The surface covered by this antibody Fv had two contrasting parts: a patch of tryptophan, alanine and valine side chains where a helix met the strands, and a strongly acidic helix nearby. The target was an SCP domain-containing protein from Haemonchus placei, possibly a single domain of it.

Target sequence: MYTNDLVWSDEWAKKALDWAKSPEYSENVDPDLVVAGRRLIDNASDKPVWKKILDVLEDQFDEAEAELESLPPGTVYGCSGYMGTRNTKDDYVTAVCLYEKQ

Starting Fv: VH: QVQLVQSGAEVKKPGASVKVSCKASGYTYTLVRTSWVRQAPGQGLEWMGWIKLKSTYPSYNQKLQGRVTMTTDTSTSTAYMELRSLRSDDTAVYYCARGEDFFYDFLDYWGQGTLVTVSS VL: DIVMTQSPDSLAVSLGERATINCKSSQSLVSKTGSKIYVTWYQQKPGQPPKLLIYWADVRASGVPDRFSGSGSGTDFTLTISSLQAEDVAVYYCQSSRKKIFTFGQGTKLEIK

Modelled complex:
């Protein structure tokens, strides 16, 4: 199992939320690594929103395993998820983790 | 709308290098990653690698080991791909392409392509 | 690395008929949780860059006609054109994005019979 001494940062978690809410925010943030994904909402699924967000993250961590294993100890990070529900055609669950080397 | 505009065609001799540029412009500019894909005449697509616009840590296709360098210039919103030690089988159209920030699994914006011809 | 193998290499189909293009991967392209499939289809007409058609195996990209559909599971994937139109003459590529490495199939040339 891969393990790092990664350090949670509320500041980076807020940046991750801002990114998840607005694609334009990505122009104002320069993290060393982005692990992010989005998935269309399946209206027939009874899976709770938090589990849908975790599924996105789990899949993206699996996909970024090599990049994550290369992060030095002490790297700060923050993660957030967001569900857009105002337009049923474009409803998404989005998850973003941002990493910044020290 | 996002536009990717590439530099013009190049003719090179074996052993030389080529550097292709890809300038992004548009109403919403959110280049998270720029991929480079090449296509030899009459052949399929070959992914060369990607680089994040504001990052110095590119990821390359291992088959091009030691010969490719990808860089960015954030002040001009331009990505570059340099291929060194050119061989005749590097003759191809070279494309830059972009995926969504959250959906980098696919390339939904493509440049027009740059023909690089390597001949004696 | 994941190998993507398309079949057939070329295909001739009469206007209005169904065209079917297959793609097989050397490893499963289903995500760890099963919620996503790392398969993309592109169309490339002569002298043009590739155009996105289908992503995540079966999601049609914006502006792509309803006659294009994708399907598949595990290692076997299909692009279907339900009623072939003249403008659909192109080379079609499948692509894996598994582990953030893009691998293309060799392409399938589609022609009017």
């Amino acid at each position: 199992m891969y393990t790092n001494d990664l350090v949670w940062s509320d500041e980076w978690a807020k940046k991750a939320l801002d990114w998840a809410k607005s694609p334009e925010y990505s122009e104002n943030v320069d993290p060393d690594l982005v692990v992010a994904g989005r998935r269309l909402i399946d209206n027939a699924s009874d899976k709770p929103v938090w589990k849908k967000i975790l599924d996105v993250l789990e899949d993206q961590f699996d996909e970024a395993e090599a990049e994550l294993e290369s992060l030095p100890p002490g790297t700060v990070y923050g993660c957030s998820g967001y569900m857009g529900t105002r337009n049923t055609k474009d409803d998404y669950v989005t998850a973003v983790c941002l990493y910044e080397k020290q | 709308q996002v536009q990717l505009v590439q530099s013009g065609a190049e003719v090179k001799k074996p052993g030389a290098s080529v550097k292709v540029s890809c300038k992004a412009s548009g109403y919403t500019y959110t280049l998270v990653r720029t991929s480079w894909v090449r296509q030899a005449p009459g052949q399929g697509l070959e992914w060369m690698g990607w680089i994040k616009l504001k990052s110095t840590y590119p990821s390359y296709n291992q088959k091009l080991q030691g010969r490719v360098t990808m860089t960015t210039d954030t002040s001009t919103s331009t990505a570059y791909m340099e291929l060194r030690s050119l061989r005749s089988d590097d003759t191809a159209v070279y494309y830059c392409a972009r995926g969504e920030d959250f959906f980098y699994d696919f390339l939904d914006y493509w440049g027009q392509g740059t023909l690089v011809t390597v001949s004696s | 690395d994941i190998v993507m193998t398309q079949s057939p290499d070329s295909l001739a189909v009469s206007l209005g008929e169904r065209a079917t293009i297959n793609c097989k991967s050397s490893q499963s392209l289903v995500s760890k949780t099963g919620s996503k499939i790392y398969v993309t289809w592109y169309q490339q007409k002569p002298g043009q860059p590739p155009k996105l058609l289908i992503y995540w195996a079966d999601v049609r990209a914006s502006g792509v006609p309803d006659r294009f559909s994708g399907s598949g599971s595990g290692t076997d994937f299909t692009l279907t054109i339900s009623s072939l139109q003249a403008e659909d003459v192109a080379v079609y590529y499948c692509q894996s994005s598994r582990k953030k490495i893009f691998t293309f199939g060799q392409g399938t040339k589609l022609e009017i019979k």

Every structure and binding verdict here was computed, and none was checked by experiment. Numbering is sequential along each chain. Binder residues are marked heavy or light, and unmarked residues belong to the target. Each step made its swaps on the parent, meaning the best design so far.

Step 1 combined heavy p.Lys54Gly/p.Tyr57Ser with light p.Thr33Ser. The lysine had rested on Asp30, the tyrosine had grazed Lys101, and the threonine had hydrogen-bonded to Asp59 while touching Asp55 and Glu58. The design ranked about level with the parent, which stayed. Light Ser33 kept the Asp59 bonds, and the lost heavy-chain contacts were apparently dispensable.

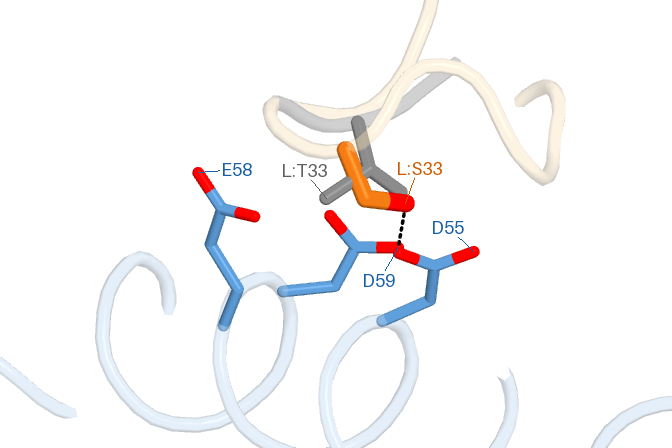
Light p.Thr33Ser beside Asp55, Glu58 and Asp59, with the old side chain gray, the new one orange and target residues blue. In every panel, a dashed line is a polar contact in that particular model; only those that persist from model to model count as bonds in the text.

Step 2 made heavy p.Phe103Tyr and light p.Ser31Gly/p.Val59Asp. These residues had, respectively, leaned on Arg38, hydrogen-bonded to Asp59 and touched Leu40. The result was predicted to bind worse. Each contact faded or vanished, plausibly in part because glycine has no hydroxyl and aspartate makes a poor partner for leucine.

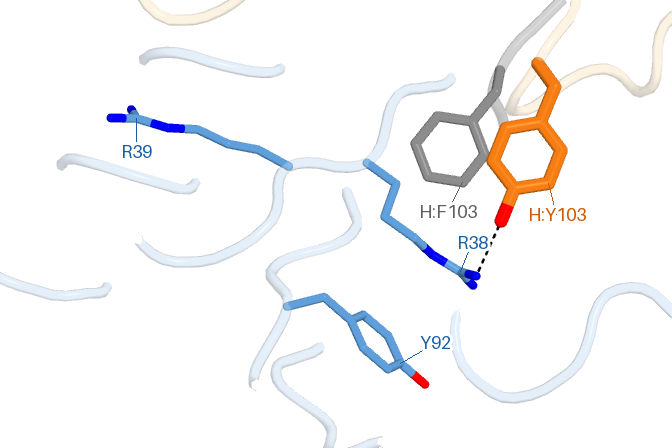
Heavy p.Phe103Tyr with Arg38, Arg39 and Tyr92.

Step 3, light p.Ser35Gly/p.Arg98Leu, replaced a serine hydrogen-bonded to Arg39 and Asp59 and an arginine salt-bridged to Asp62 and Glu63. It ranked far lower. No reliable pose emerged, so blaming the missing polar groups was only an inference.

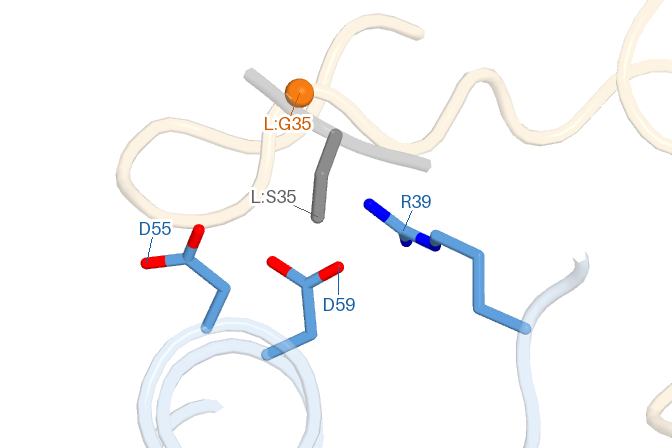
Light p.Ser35Gly with Arg39, Asp55 and Asp59.

Step 4 paired heavy p.Lys52Arg with light p.Ser35Thr. The lysine had just reached Val34, while the serine had linked Arg39 and Asp59. This was a better predicted binder and became the parent. Light Thr35 kept those hydrogen bonds and added contact with Asp55, heavy Arg52 brushed Trp19, Pro31 and Val34, and heavy Tyr104 gained a bond to Glu63. Adding a methyl while keeping the hydroxyl may have helped, though neither swap was tested alone.

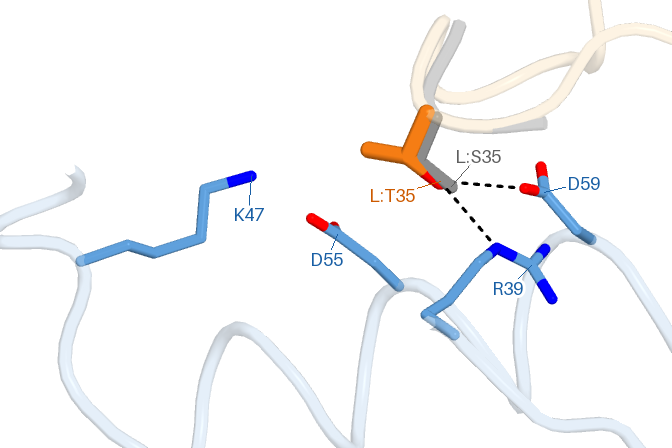
Light p.Ser35Thr among Arg39, Lys47, Asp55 and Asp59.

Step 5 introduced heavy p.Phe102Tyr and light p.Ser31Gly/p.Arg98Leu. The phenylalanine had covered the patch around Trp19, Ala36 and Val96, the serine had held Asp59, and the arginine had bridged Asp62 and Glu63. The set was computed to be highly unfavorable. Tyrosine retained most of the patch, so the weakened light-chain hold on the acidic helix seemed the likelier cause.

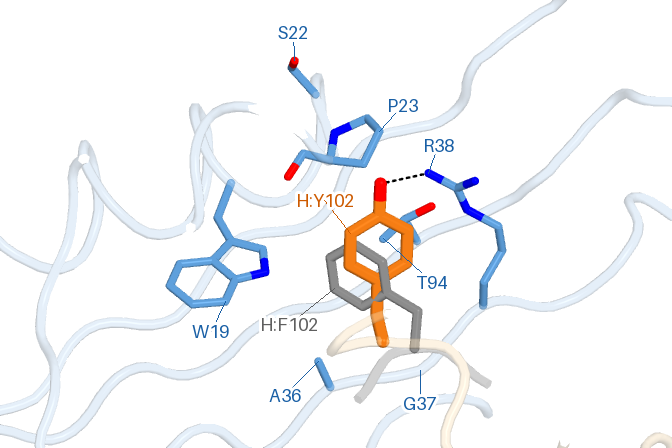
Heavy p.Phe102Tyr with Trp19, Pro23, Ala36 and Arg38.

In step 6, heavy p.Tyr29Met/p.Arg52Leu/p.Thr56Phe changed a tyrosine skimming Glu27, an arginine loosely against Trp19, Pro31 and Val34, and a threonine with no regular partner. It was predicted to diminish binding sharply. Methionine and leucine found no lasting contact, and phenylalanine only grazed Asp32, Leu33 and Lys101. Heavy Phe102 lost Val96 and heavy Tyr104 its Glu63 bond, suggesting partly indirect damage.

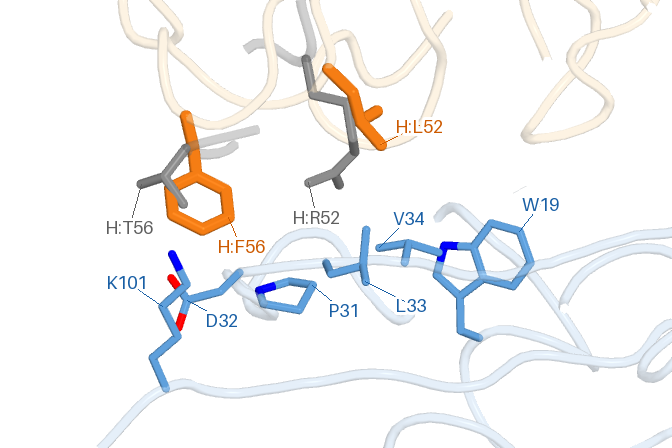
Heavy p.Arg52Leu/p.Thr56Phe near Trp19, Pro31, Asp32, Leu33 and Val34.

Step 7 tried heavy p.Tyr29Phe/p.Leu31Lys with light p.Tyr38Glu. Heavy Tyr29 had brushed Glu27, the leucine had lain against Trp19, Pro23 and Ser26, and light Tyr38 against Glu63. Predicted binding hardly moved, and the parent stayed. The lysine hydrogen-bonded to the Pro23 backbone, perhaps offsetting repulsion between the new glutamate and Glu63.

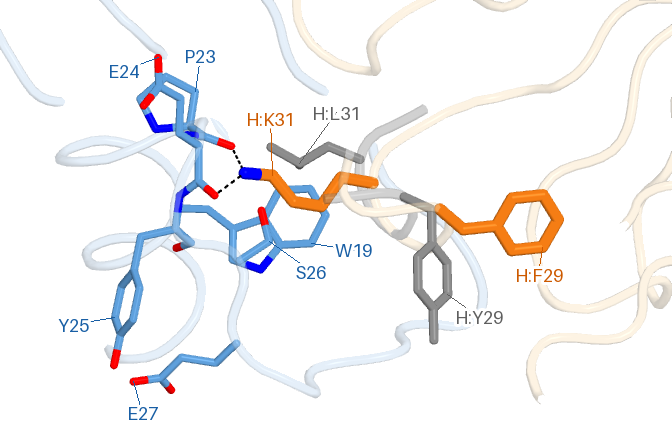
Heavy p.Tyr29Phe/p.Leu31Lys with Trp19, Pro23, Ser26 and Glu27.

Step 8 joined heavy p.Tyr29Phe to light p.Tyr55Glu/p.Arg98Lys. The tyrosines had made glancing contact with Glu27 and Tyr92, respectively, and the arginine had paired with Asp62 and Glu63. The design ranked lower. Neither tyrosine's replacement engaged the target, and lysine scarcely reached Glu63, suggesting that charge alone could not replace arginine's longer, forked side chain.

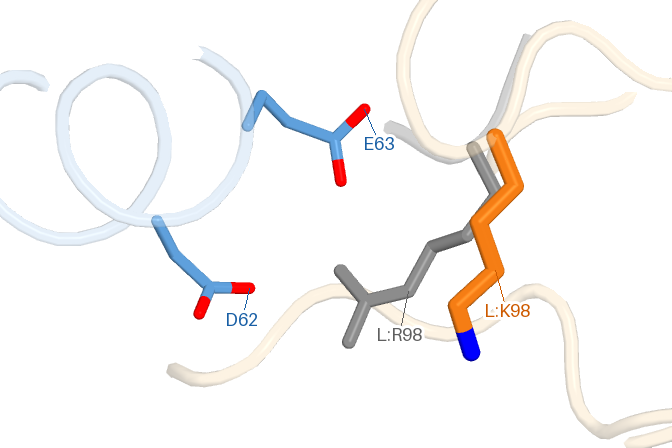
Light p.Arg98Lys beside Asp62 and Glu63.

Step 9 made heavy p.Thr28Glu and light p.Ser31Thr/p.Val59Thr. The threonine had skirted Glu24, Ser26 and Glu27, the serine had bonded to Asp59, and the valine had met Leu40. A much poorer predicted binder resulted. Light Thr31 kept its bond, but the glutamate pressed against like-charged Glu27, light Thr59 left Leu40, and light Thr35 lost its Arg39 bond. Any of these could have contributed.

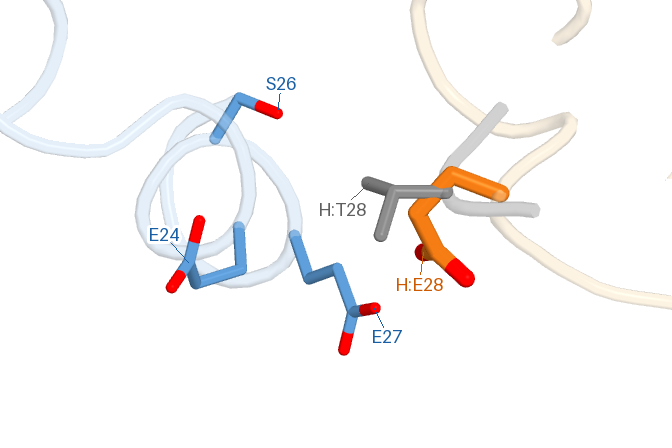
Heavy p.Thr28Glu near Glu24, Ser26 and Glu27.

Step 10 brought heavy p.Ser55Tyr and light p.Trp56Leu/p.Arg98Ser. The serine had lacked a stable partner, the tryptophan had spanned Arg38, Arg39, Leu40 and Tyr92, and the arginine had held Asp62 and Glu63. The combination was computed to be unfavorable. In a shifted pose, tyrosine hydrogen-bonded to Asp30, apparently too little to compensate for both light positions disengaging.

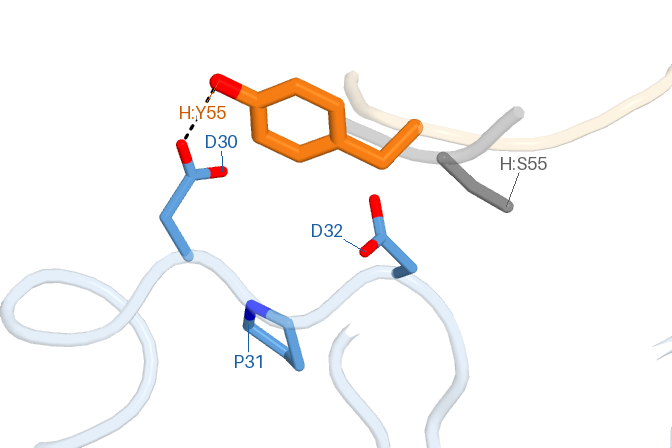
Heavy p.Ser55Tyr with Asp30, Pro31 and Asp32.

Step 11 paired heavy p.Asp108Ala with light p.Lys36Gln. The aspartate had made no persistent contact, while the lysine had sat against Arg39, another positive residue. The pair was predicted to boost binding and was carried forward. Glutamine stayed against Arg39 and hydrogen-bonded to the Arg38 backbone, and the pose shifted, moving heavy Leu31 onto Pro31 and Val34. Relief of repulsion was a plausible reason, though the alanine, still away from the target, may have acted indirectly.

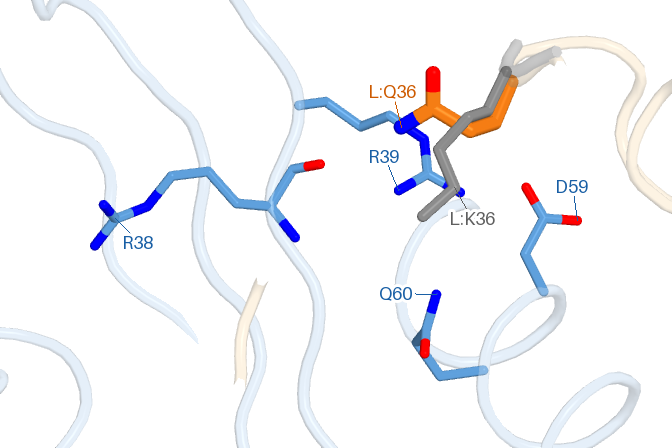
Light p.Lys36Gln among Arg38, Arg39, Asp59 and Gln60.

Step 12 tested heavy p.Tyr29Phe/p.Arg52Leu with light p.Thr33Ile. In this parent, the tyrosine had bonded to the Pro23 backbone, the arginine to Glu67 and the Val34 backbone, and the threonine to Asp59. The design was predicted to bind much worse. Both heavy positions lost contact, while isoleucine preserved the packing and backbone bond but not the side-chain bond to Asp59. Stripping away these polar groups probably explained the drop.

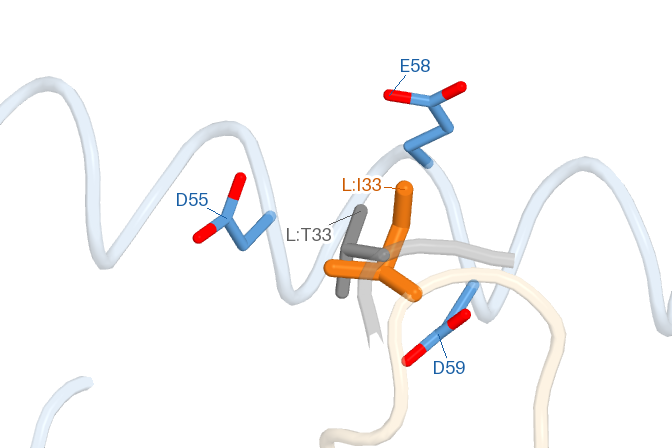
Light p.Thr33Ile beside Asp55, Glu58 and Asp59.

Step 13 was heavy p.Leu31Tyr/p.Ser55Asn/p.Gly99Pro. Only the leucine had consistently touched the target, at Pro31 and Val34. This design ranked higher and became the parent. Tyrosine kept those contacts, reached Trp19 and hydrogen-bonded to Asp30, while asparagine grazed Asp32 and proline stayed clear. A hydroxyl-tipped ring seemed suited to this border between nonpolar and acidic surface, although proline might also have stiffened its loop.

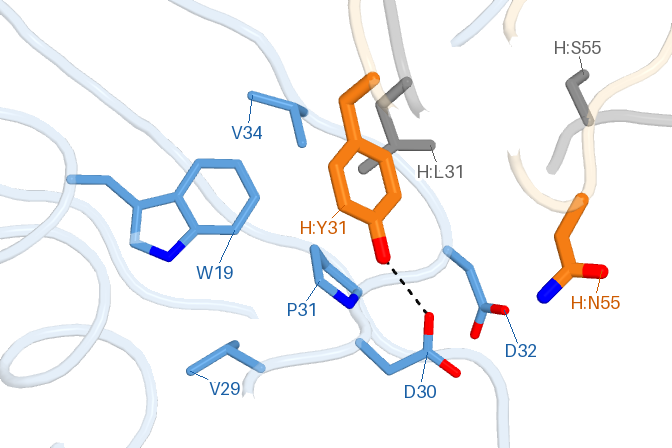
Heavy p.Leu31Tyr/p.Ser55Asn with Trp19, Asp30, Pro31, Asp32 and Val34.

Step 14 combined heavy p.Arg33Gln with light p.Ser31Phe/p.Thr35Gln. The arginine had formed a salt bridge with Glu67, both light residues had bonded to Asp59, and the threonine also to Arg39. It gave a poorer predicted binder. Those interactions all disappeared, and light Gln35 only brushed the surface, suggesting that short hydroxyl side chains fitted better around Asp59.

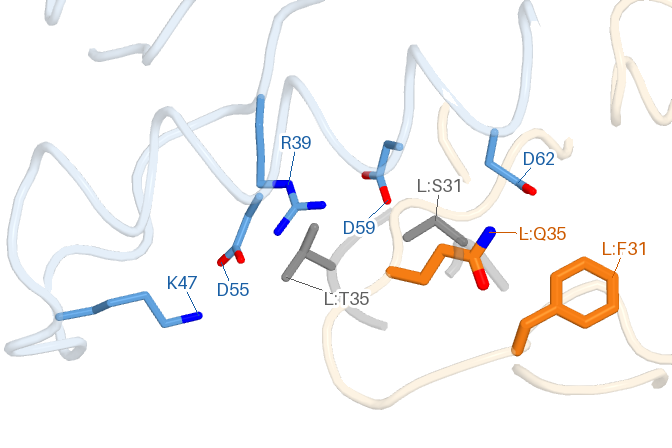
Light p.Ser31Phe/p.Thr35Gln near Arg39, Asp55, Asp59 and Asp62.

Step 15 put heavy p.Arg33Gln with light p.Ser31His, again replacing partners of Glu67 and Asp59. It ranked far below the parent. Histidine still bonded to Asp59, but the heavy Arg33 salt bridge was gone and light Lys32 lost its backbone bond to Asp59. The contacts did not explain why the drop exceeded the previous one.

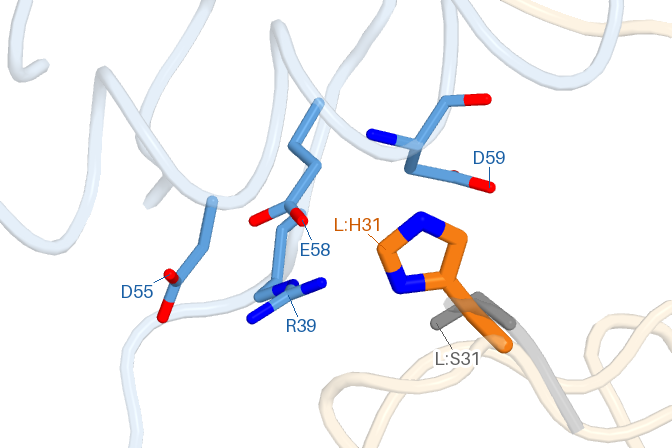
Light p.Ser31His with Arg39, Asp55, Glu58 and Asp59.

Step 16 made heavy p.Tyr29Ser/p.Phe102Val and light p.Lys100Arg. The tyrosine had touched Pro23, the phenylalanine Trp19, Pro23 and Ala36, and the lysine Gln60 and Glu63. The change was computed to be roughly neutral and was not kept. Serine lost contact, valine settled on Val34 and Ala36, and arginine kept the Gln60 hydrogen bond while adding a salt bridge to Glu67, possibly balancing the lost aromatic packing.

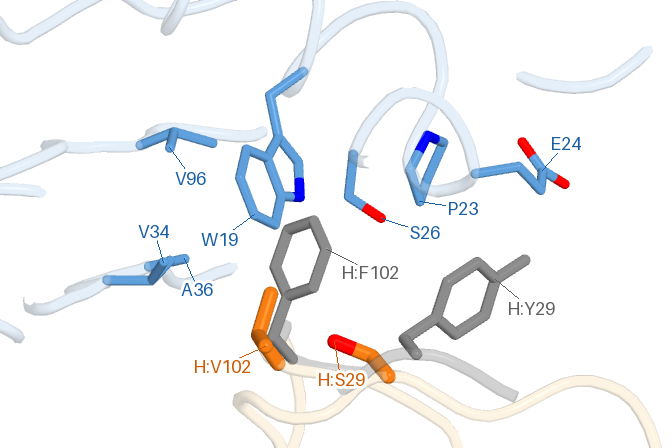
Heavy p.Tyr29Ser/p.Phe102Val with Trp19, Pro23, Val34 and Ala36.

In step 17, heavy p.Asn55His and light p.Ser31Asp replaced an asparagine at the edge of Asp32 and the serine bonded to Asp59. The pair was predicted to diminish binding. Histidine found no partner, and aspartate formed a salt bridge with Arg39 but crowded Asp59, where repulsion likely outweighed that gain.

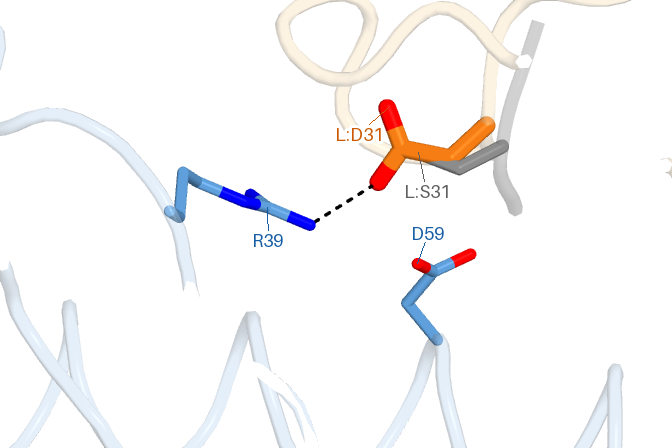
Light p.Ser31Asp beside Arg39 and Asp59.

Step 18, heavy p.Trp50Arg/p.Phe102Trp, changed a tryptophan lying against Glu67 and the phenylalanine on Trp19, Pro23 and Ala36. The design was predicted to bind worse. Arginine failed to engage Glu67 despite its charge. The new tryptophan spread across the patch, but heavy Phe103 lost Ala20 and Pro23, so the neighboring rings may have competed for room.

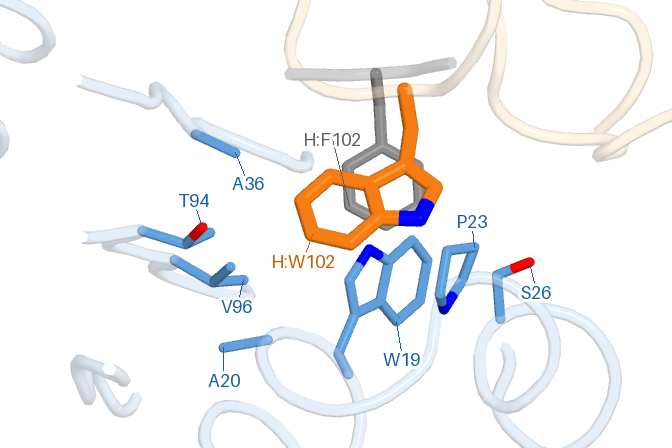
Heavy p.Phe102Trp with Trp19, Ala20, Pro23, Ala36, Thr94 and Val96.

The best design overall came from step 13. It carried heavy p.Leu31Tyr/p.Lys52Arg/p.Ser55Asn/p.Gly99Pro/p.Asp108Ala and light p.Ser35Thr/p.Lys36Gln, ranked far above the start, and had a confidently predicted interface.

Final Fv: VH: QVQLVQSGAEVKKPGASVKVSCKASGYTYTYVRTSWVRQAPGQGLEWMGWIRLKNTYPSYNQKLQGRVTMTTDTSTSTAYMELRSLRSDDTAVYYCARPEDFFYDFLAYWGQGTLVTVSS VL: DIVMTQSPDSLAVSLGERATINCKSSQSLVSKTGTQIYVTWYQQKPGQPPKLLIYWADVRASGVPDRFSGSGSGTDFTLTISSLQAEDVAVYYCQSSRKKIFTFGQGTKLEIK

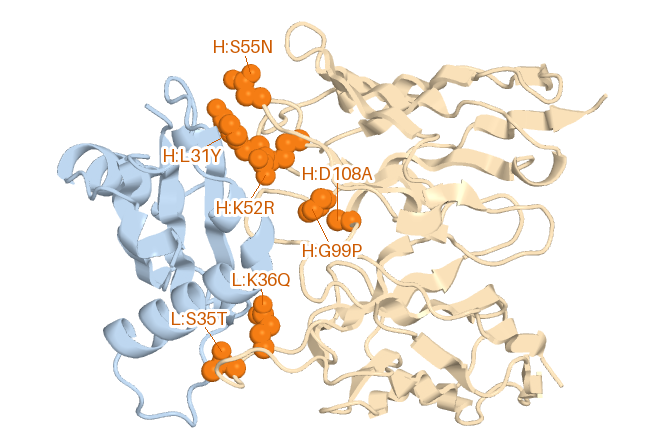
The whole final complex, with the target pale blue, the binder pale orange and side chains that differ from the start as orange spheres.

Because swaps always came in groups, the preferences at single positions remained inferences. Along the acidic helix, the predictions favored small hydroxyl side chains around Asp59: light Ser31, light Thr35, and threonine or serine at light 33. They also favored light Arg98 against Asp62 and Glu63, and heavy Arg33 and heavy Arg52 against Glu67, since every design replacing one of these arginines ranked lower. Light Lys99, light Lys100 and heavy Trp50 supported that side of the interface.

On the nonpolar patch, the modelled interface rested on the rings of heavy Tyr31, heavy Phe102 and heavy Phe103, although valine at heavy 102 was tolerated in one combination. Along Arg38 to Leu40, the predictions favored neutral, polar light Gln36 alongside hydrophobic light Trp56 and light Val59. They generally disfavored adding acids beside Glu27 or Asp59, leaving a positive charge against Arg39, removing the hydroxyls around Asp59, and enlarging the rings at heavy 102 and 103.